Side-chain requirements for a minibinder against a ChsH2 OB-fold domain protein

A protein surface built from strands and loops poses a mixed chemical problem. Its hydrophobic side chains lie beside charged groups and exposed backbone, and a partner that covers the former risks stripping water from the latter. The site considered here is such a surface, on a ChsH2 C-terminal OB-fold domain-containing protein from Pseudomonadota, and its designed partner is a minibinder of 76 residues.

The target sequence is: MQTAESRSPETQAAPSLAVLRCGACGKPTYPASAYGCQYCGAEPERGTVEQMPARGTLRNYVTVHAPLVRDMPPPFVVGEVDFAEGIREEVLLDVASEAELAPGMTVQGVIRADAPCGDRYPLRFVPASQEVQR

The starting binder sequence is: GIDDYDDIEEITYTFPREDDEDYLRIIITYENGPVDRIVVRFGDDGRTMELLSSNGDNRISFPLDDEDLEIILSYI

Predicted complex (target, then binder):
């Protein structure tokens, strides 16, 4: 089963954000499971689910040093990321410290489902200089 | 080991006097180092933990479930 070490990095699809594309106003709402368009209120049945790259611009970040989140060992870093089309989301940054980060850098989604608290937060983000951060 | 209580230099908390949102501010200062600055809000959006950087310029909201909130409140 897991003999795919040489296969996994090469065949792993890039993570994406599933958004609800509004059929009335054309704007995206994240997540795609939203109860309707956050801009015009159109019903979700009038929209379509689209995939957007889980890649964006890091706006700011903060390190948490206390165990404030169930099953999340500190320290951990939370970032605010600007994605395409005005989507801004708070995300976990999979970095050892803020030393790897700067405002304005590009970050890329990665899947860490087996990390601590990985069932709640499987999607995490790393600096897009990806060959160092894998 | 890792006993956050032994490393903590100071914990302070405040409830703002007059606000249209319920919130609680907690500051945890560690010996030789970092500071966690937390604001718990109970607004129209539900409840969130606002995390502030040590200099206070960065503010990031983080959603809470009931157990997360119980953990946070255990510091006060």
């Amino acid at each position: 089963m897991q003999t795919a070490e040489s296969r996994s990095p090469e065949t792993q699809a890039a993570p994406s954000l599933a958004v609800l594309r509004c059929g009335a106003c054309g704007k995206p709402t994240y997540p795609a499971s939203a109860y309707g368009c956050q801009y015009c209120g159109a019903e979700p049945e009038r929209g379509t689910v689209e995939q957007m790259p889980a890649r964006g611009t890091l706006r700011n970040y903060v390190t948490v040093h206390a165990p404030l989140v169930r099953d999340m060992p500190p320290p951990f870093v939370v970032g605010e990321v600007d994605f395409a089309e005005g989507i801004r989301e708070e995300v976990l940054l999979d970095v050892a410290s803020e030393a790897e980060l700067a405002p304005g850098m590009t970050v890329q989604g990665v899947i860490r489902a087996d990390a601590p608290c990985g069932d709640r937060y499987p999607l995490r983000f790393v600096p897009a200089s990806q060959e160092v951060q894998r | 080991g890792i006993d956050d209580y032994d490393d903590i230099e100071e914990i302070t908390y405040t409830f703002p006097r007059e606000d249209d949102e319920d919130y609680l501010r907690i500051i945890i200062t560690y010996e030789n180092g970092p500071v966690d600055r937390i604001v718990v809000r109970f607004g129209d959006d539900g409840r969130t933990m606002e995390l502030l950087s040590s200099n206070g310029d960065n503010r990031i909201s983080f959603p809470l479930d009931d157990e997360d909130l119980e953990i946070i409140l255990s510091y006060i």

Nothing here has been assayed, and all structures and effects on binding are a model's predictions. Each step makes one or two substitutions in the baseline, meaning the best design so far, which is initially the starting binder. Substituted residues always belong to the binder.

Step 1. Asp36 to His is combined with Asp65 to Gln. Asp36, in strand 3, hydrogen-bonds to the side chain of target His65 and the backbone of His65 and Ala66, while the loop residue Asp65 forms salt bridges with target Arg70 and Arg120. The variant is predicted to bind far less tightly than the baseline and is set aside. No reliable bound arrangement emerges. Both substitutions remove a carboxylate with polar partners, and either could account for the loss.

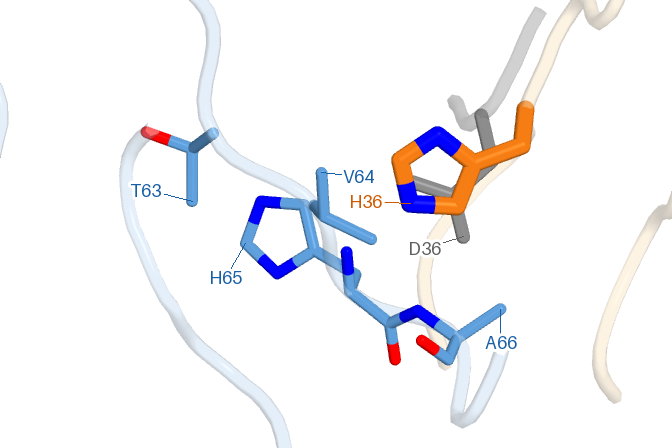
Asp36 to His beside target Thr63, Val64, His65 and Ala66, with the old side chain in gray, the new one in orange and target residues in blue. Each close-up shows one of several predicted models, with close polar atoms joined by dashes; a bond that most other predictions lack is treated as absent in the text.

Step 2. Asp36 to Thr alters the same hydrogen-bonding residue, and Ser61 to Glu replaces one that only grazes target Glu90. When these substitutions are made, predicted binding goes down sharply, and the binder cannot be placed with confidence. Threonine may be unable to reproduce the carboxylate's hydrogen bonds, and the new glutamate may repel target Glu90.

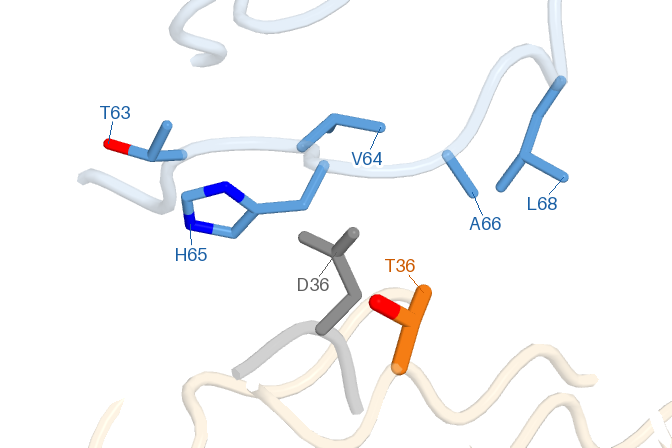
Asp36 to Thr, with target residues Thr63 through Ala66 and Leu68.

Step 3. Pro34 to Glu accompanies Phe62 to Tyr. Pro34 rests on target His65, and Phe62, in strand 5, sits among target Val69, Val78, Leu92 and Tyr121. Computed affinity for the target worsens, and the variant's contacts are uncertain. A hydroxyl could be costly to bury in this largely nonpolar pocket, although exchanging a rigid proline for a charged residue may also contribute.

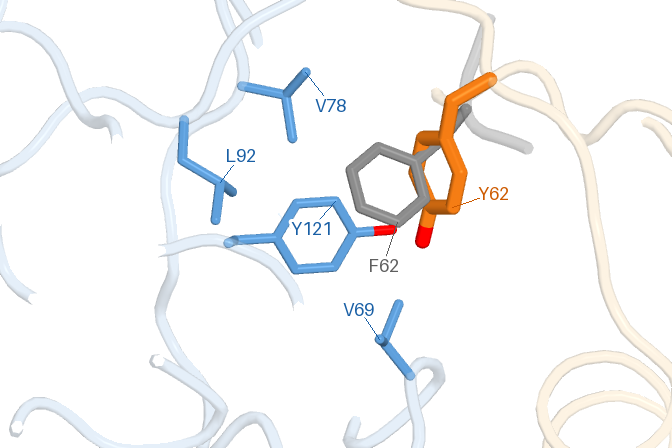
Phe62 to Tyr, laid onto the earlier design's pose, among target Val69, Val78, Leu92 and Tyr121.

Step 4. Val35 to Leu changes a residue in marginal contact with target His65, and Asp65 to Tyr changes the partner of target Arg70 and Arg120. The predictions point to a large loss in affinity, with no dependable geometry for the complex. Removal of the salt bridges is the likelier cause, since tyrosine cannot balance the arginines' charge, but the leucine is not tested separately.

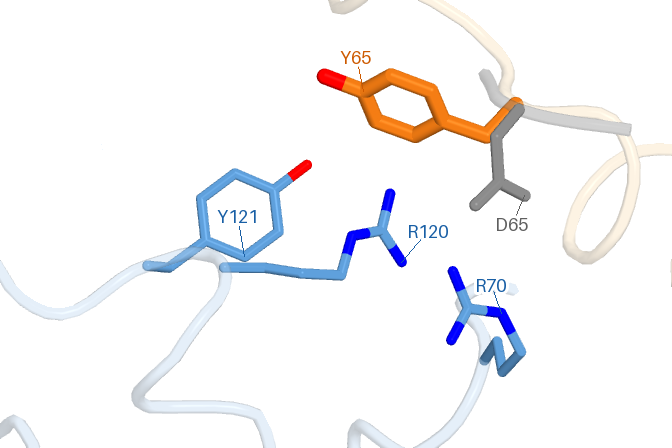
Asp65 to Tyr, superimposed on the earlier design's pose, with target Arg70, Arg120 and Tyr121.

Step 5. Asp36 to Arg is paired with Asn58 to Val. Asp36 engages target His65 and Ala66, while Asn58, in strand 5, touches target Asn60 and hydrogen-bonds to the backbone of target Tyr61. The modelled effect on binding is strongly negative, and the binder's position is unresolved. Arginine puts a long, cationic hydrogen-bond donor where a short acceptor lay, and valine has no polar side-chain group, so both sites plausibly suffer.

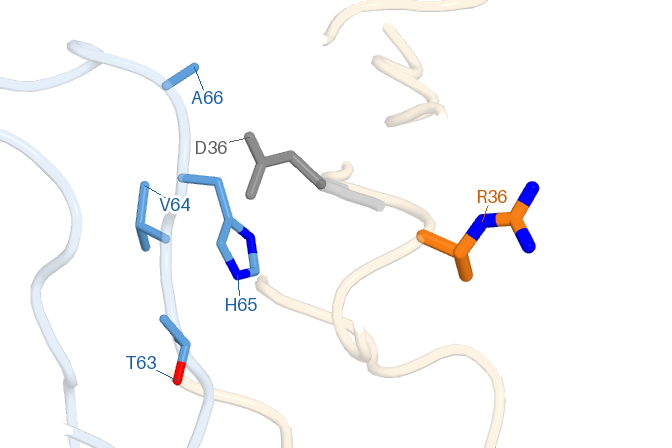
Asp36 to Arg, laid onto the earlier design's pose, beside target residues Thr63 through Ala66.

Step 6. Met49 to Ile is made with Ser53 to Pro. Met49, in strand 4, lies against target Leu68, and Ser53, in the following loop, brushes target Val62. With both in place, expected binding falls, and the starting design remains the baseline. No trustworthy contacts are available to explain this. Branching at position 49 or a constrained backbone at position 53 might disturb the fit.

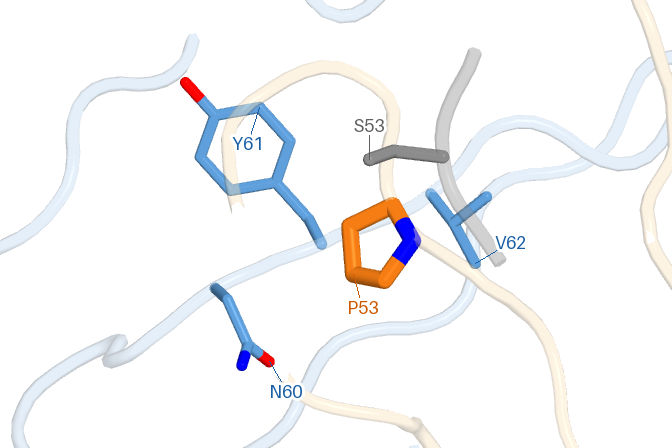
Ser53 to Pro near target Asn60, Tyr61 and Val62.

Step 7. Ile60 to Leu is made alone, at a strand 5 position that covers target Asn60, Tyr61, Val62, Val78, Gly79, Glu80 and Glu90. The variant is predicted to bind more tightly than the baseline and replaces it. Leucine touches the same residues, while the backbone of binder Ser61 gains a hydrogen bond to target Glu90 and binder Tyr30 gains packing against target Ala66. Moving the branch point away from the backbone may let the strand settle more closely without sacrificing hydrophobic volume.

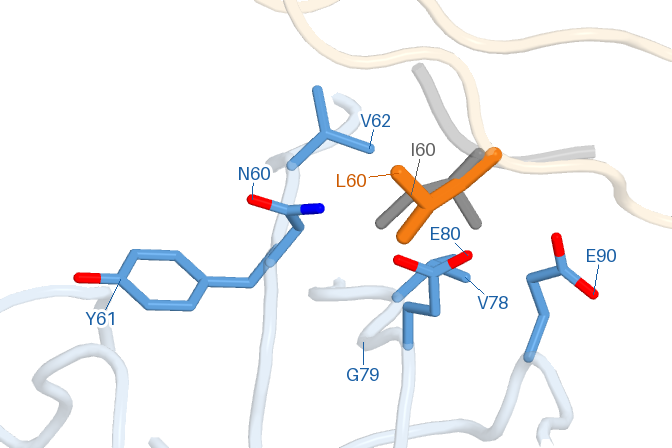
Ile60 to Leu against target Asn60 through Val62, Val78 through Glu80, and Glu90.

Step 8. Met49 to Phe is introduced into the Leu60 baseline, at the position that meets target Leu68. When this substitution is made, computed binding drops steeply, and no convincing complex forms. The loss belongs to this one change. A rigid aromatic ring probably cannot occupy a space to which the slender, flexible methionine adapts.

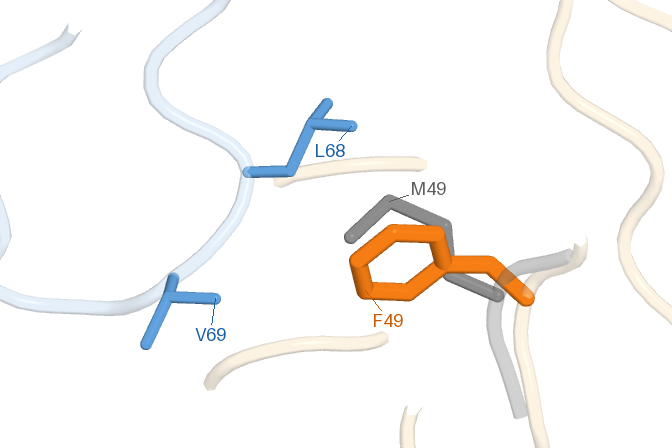
Met49 to Phe beside target Leu68 and Val69.

Step 9. Asp4 to Asn is combined with Tyr75 to His. Asp4, in helix 1, has no persistent target contact in this baseline, whereas Tyr75, in helix 2, lies over target Pro67 and Leu68. Predicted affinity worsens greatly, and the binding mode is left undefined. The smaller, more polar histidine may cover these nonpolar residues poorly, though an effect of the asparagine cannot be excluded.

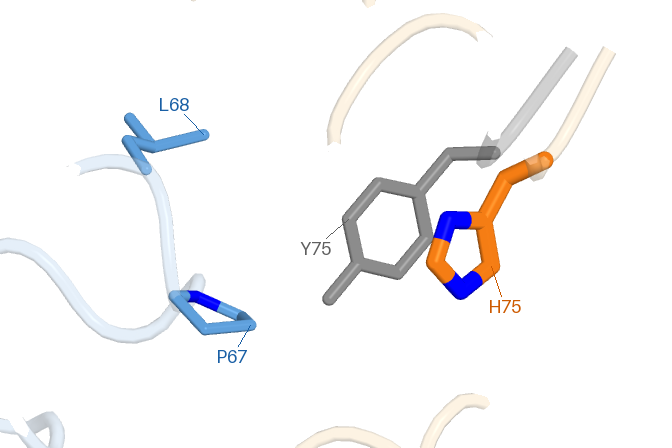
Tyr75 to His with target Pro67 and Leu68.

Step 10. Arg59 to Leu and Leu60 to Thr alter neighbours in strand 5. Arg59 scarcely reaches target Glu90, while Leu60 spans the patch around target Val62 and Val78. The expected result is a large loss in affinity, and the new contacts cannot be assigned. Threonine probably underfills the patch and brings a hydroxyl into it, but the lost arginine may matter too.

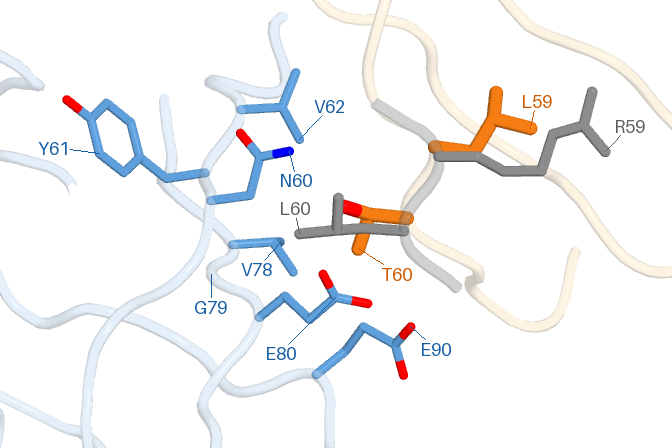
Arg59 to Leu and Leu60 to Thr at the target patch that includes Val62, Val78 and Glu90.

Step 11. Leu51 to Pro accompanies Asn58 to Ala. Leu51, in strand 4, contacts target Val62, Val64 and Val78, and Asn58 leans on target Asn60. The computed effect on binding is strongly negative. Pro51 no longer reaches target Val78, Ala58 still meets target Asn60, and binder Ser61 loses its bond to target Glu90. Binder Met49 now touches target Phe76, and the backbone of binder Pro63 bonds to target Tyr121. This rearrangement suggests that proline, which lacks a backbone amide hydrogen, distorts the binder's sheet, although the alanine may share responsibility.

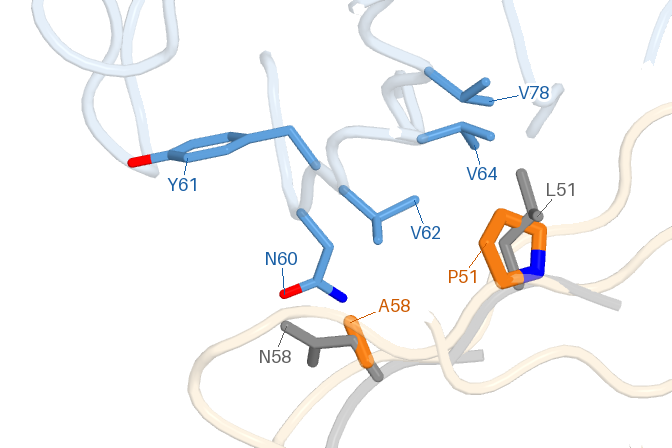
Leu51 to Pro and Asn58 to Ala, with target Asn60, Tyr61, Val62, Val64 and Val78.

Step 12. Leu60 to Phe and Phe62 to Met change the residues that cover, respectively, the patch around target Val62 and the pocket bounded by target Val69, Val78, Leu92 and Tyr121. With the pair in place, predicted binding falls far below the baseline, and no credible placement is found. Both replacements are hydrophobic, which suggests a problem of shape, perhaps excess bulk at position 60 or the missing ring at position 62.

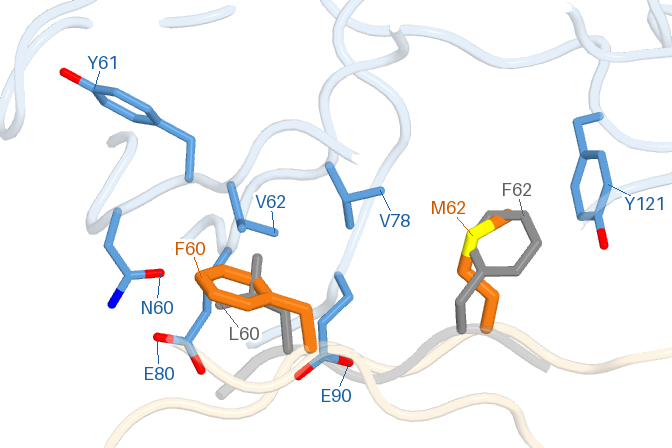
Leu60 to Phe and Phe62 to Met among target residues including Val62, Val78, Glu90 and Tyr121.

Step 13. Tyr30 to Phe is paired with Leu51 to Ile. Tyr30, in strand 2, lies against target His65 and Ala66 and hydrogen-bonds to their backbone, while Leu51 meets target Val62, Val64 and Val78. The modelled complex is tighter than the baseline's, and both substitutions are carried forward. Phe30 keeps the packing without the hydrogen bonds, Ile51 retains target Val62 and Val64, and binder Tyr75 gains a bond to the backbone of target Pro67. The hydroxyl at position 30 thus appears dispensable, and isoleucine's preference for strands may help, but neither substitution can be credited alone.

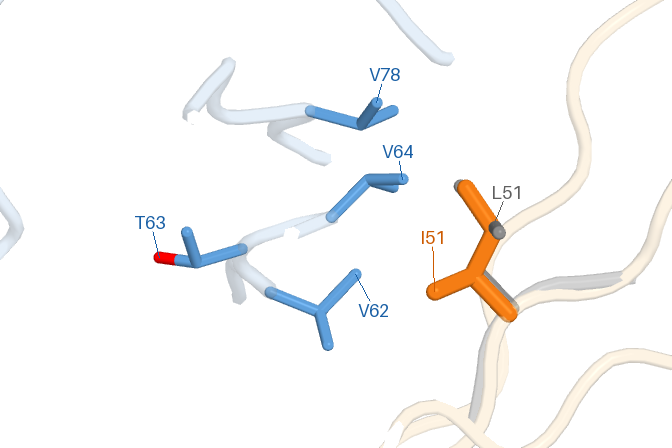
Leu51 to Ile beside target Val62, Thr63, Val64 and Val78.

Step 14. Leu60 to Arg replaces the residue covering target Val62, Val78 and their neighbours, and Asp65 to Ala replaces the partner of target Arg70 and Arg120. When both are made, expected binding goes down sharply, leaving no well-defined complex. Although target Glu80 and Glu90 border position 60, any attraction to arginine seems insufficient to offset losing both the leucine's packing and the aspartate's salt bridges.

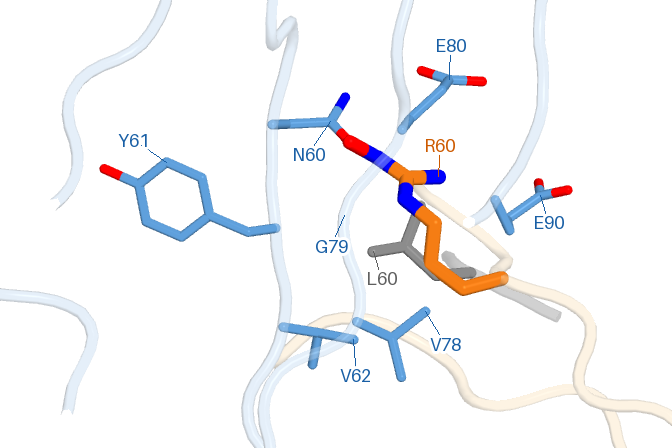
Leu60 to Arg with target residues including Val62, Val78, Glu80 and Glu90.

Step 15. Asp36 to Ala is combined with Leu52 to Ile. Asp36 touches target Val64 as well as bonding to target His65 and Ala66, and Leu52 makes only glancing contact with target Val62. Predicted affinity worsens greatly, and the binder's orientation is uncertain. Histidine, threonine, arginine and alanine at position 36 have now each accompanied a large loss. None is tested alone, but together they suggest that the aspartate's hydrogen bonds anchor the target loop.

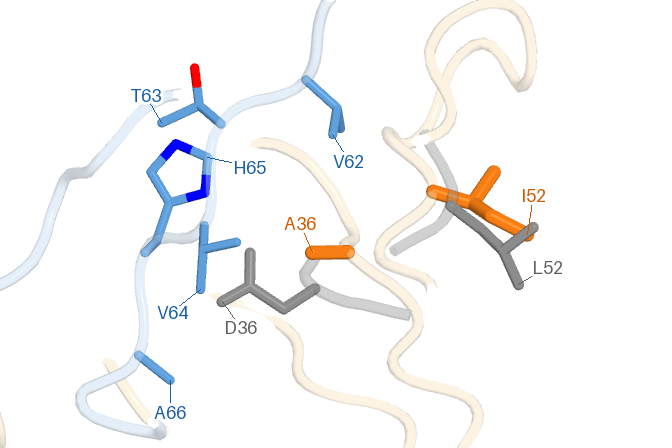
Asp36 to Ala and Leu52 to Ile, laid onto the earlier design's pose, along target residues Val62 through Ala66.

Step 16. Leu52 to Tyr and Ser53 to Asn alter the end of strand 4 and the adjoining loop, where both old residues only skim target Val62. The predictions indicate a gain in affinity, and this variant becomes the baseline. The new side chains remain just as peripheral. Elsewhere, binder Phe62 gains contact with target Phe76, and binder Asn58 loses a hydrogen bond to the backbone of target Tyr61. Direct contacts do not explain the gain, which may reflect a small shift in how the binder sits.

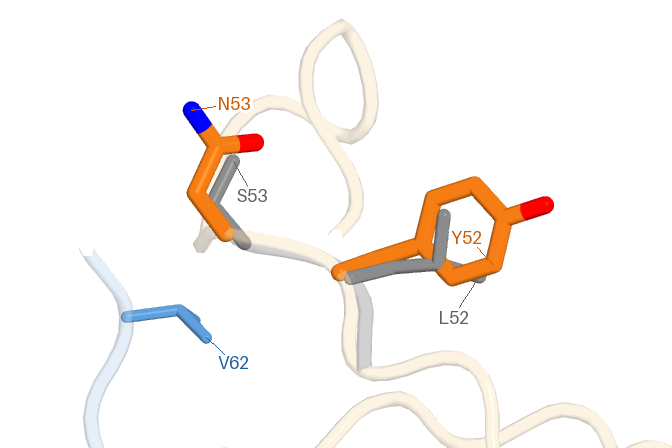
Leu52 to Tyr and Ser53 to Asn near target Val62.

Step 17. Ile2 to Leu changes a helix 1 residue with no lasting contact to the target. The computed effect on binding is about neutral, and the baseline keeps Ile2. Leucine does reach target Pro67, but a contact so near the binder's terminus may be too exposed or mobile to contribute much.

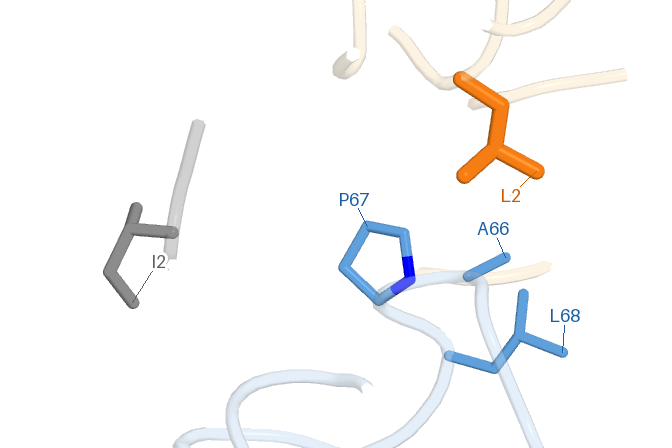
Ile2 to Leu, with the old binder laid onto the new pose, beside target Ala66, Pro67 and Leu68.

Step 18. Glu18 to Lys accompanies Asn58 to Val. Glu18 is a loop residue without a regular target partner, and Asn58 now hydrogen-bonds to target Asn60. With these substitutions in place, modelled binding falls. Lys18 likewise finds no partner, Val58 touches target Asn60 without bonding to it, and binder Phe62 loses target Phe76. The missing polar group at position 58 is a reasonable explanation, consistent with steps 5 and 11, although the charge reversal could act indirectly.

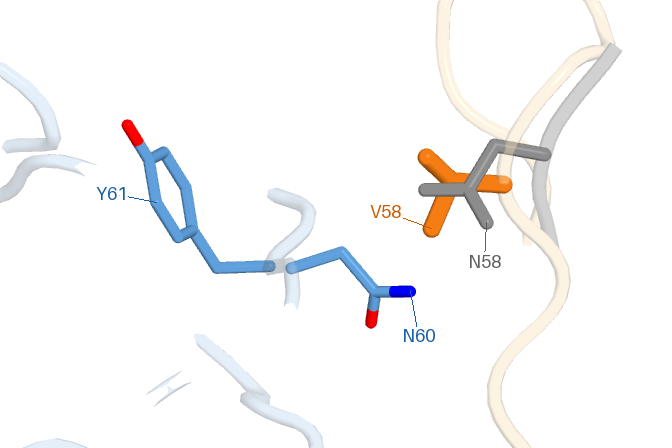
Asn58 to Val with target Asn60 and Tyr61.

Step 19. Tyr5 to Asp is made with Ile51 to Ser. Tyr5, in helix 1, rests against target Pro67 and Pro74, and Ile51 against target Val62 and Val64. The variant is predicted to bind far less tightly than the baseline and is not retained. Asp5 makes no stable contact, and Ser51 reaches only target Val62. Both substitutions put small polar groups in place of larger packing side chains, probably leaving nonpolar target surface uncovered.

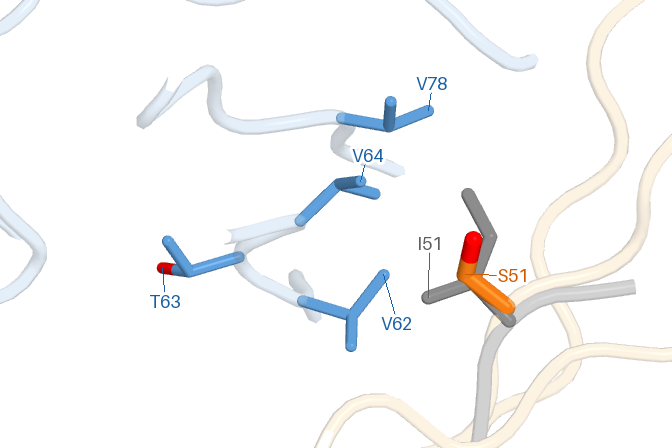
Ile51 to Ser beside target Val62, Thr63, Val64 and Val78.

The best design overall is the one from step 16, which carries Tyr30 to Phe, Leu51 to Ile, Leu52 to Tyr, Ser53 to Asn and Ile60 to Leu. Its interface is modelled with confidence, and it is predicted to bind far better than the starting design.

Its sequence is: GIDDYDDIEEITYTFPREDDEDYLRIIITFENGPVDRIVVRFGDDGRTMEIYNSNGDNRLSFPLDDEDLEIILSYI

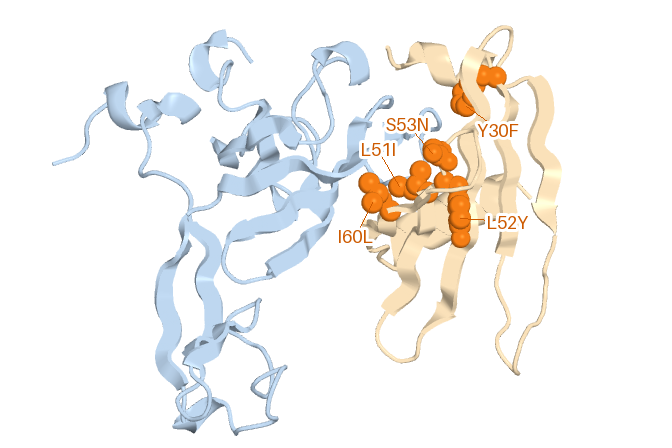
The whole final complex, with the target in pale blue, the binder in pale orange and the side chains that differ from the start as orange spheres.

Taken together, the predictions favor closely fitted hydrophobic side chains over the target's strands. Binder Leu60 suits the patch around target Val62 and Val78, and is the only improvement traced to a single substitution. Binder Phe62 fills the pocket of target Val69, Phe76, Val78, Leu92 and Tyr121, and a branched aliphatic residue at binder position 51 covers target Val62 and Val64. Along the target's loop, Leu68 is enclosed by binder Ile38, Met49, Ile71, Ile72 and Tyr75, while the rings of binder Phe30 and Tyr5 cover the residues just before it.

Around this core, the predictions favor keeping specific polar partners: binder Asp36 for target His65 and the adjacent backbone, binder Asn58 for target Asn60, and the acidic binder residues Asp65, Glu67 and Asp68 opposite target Arg70 and Arg120. Tyr52 and Asn53 are favored as a pair at the binder's rim. The changes to avoid are an aromatic ring at binder position 49 and, on the less direct evidence of paired substitutions, loss of the carboxylates at 36 and 65, proline at 51 or 53, polar or bulkier residues at 60, small polar residues at 5 or 51, and the tested replacements of Asn58, Phe62 and Tyr75.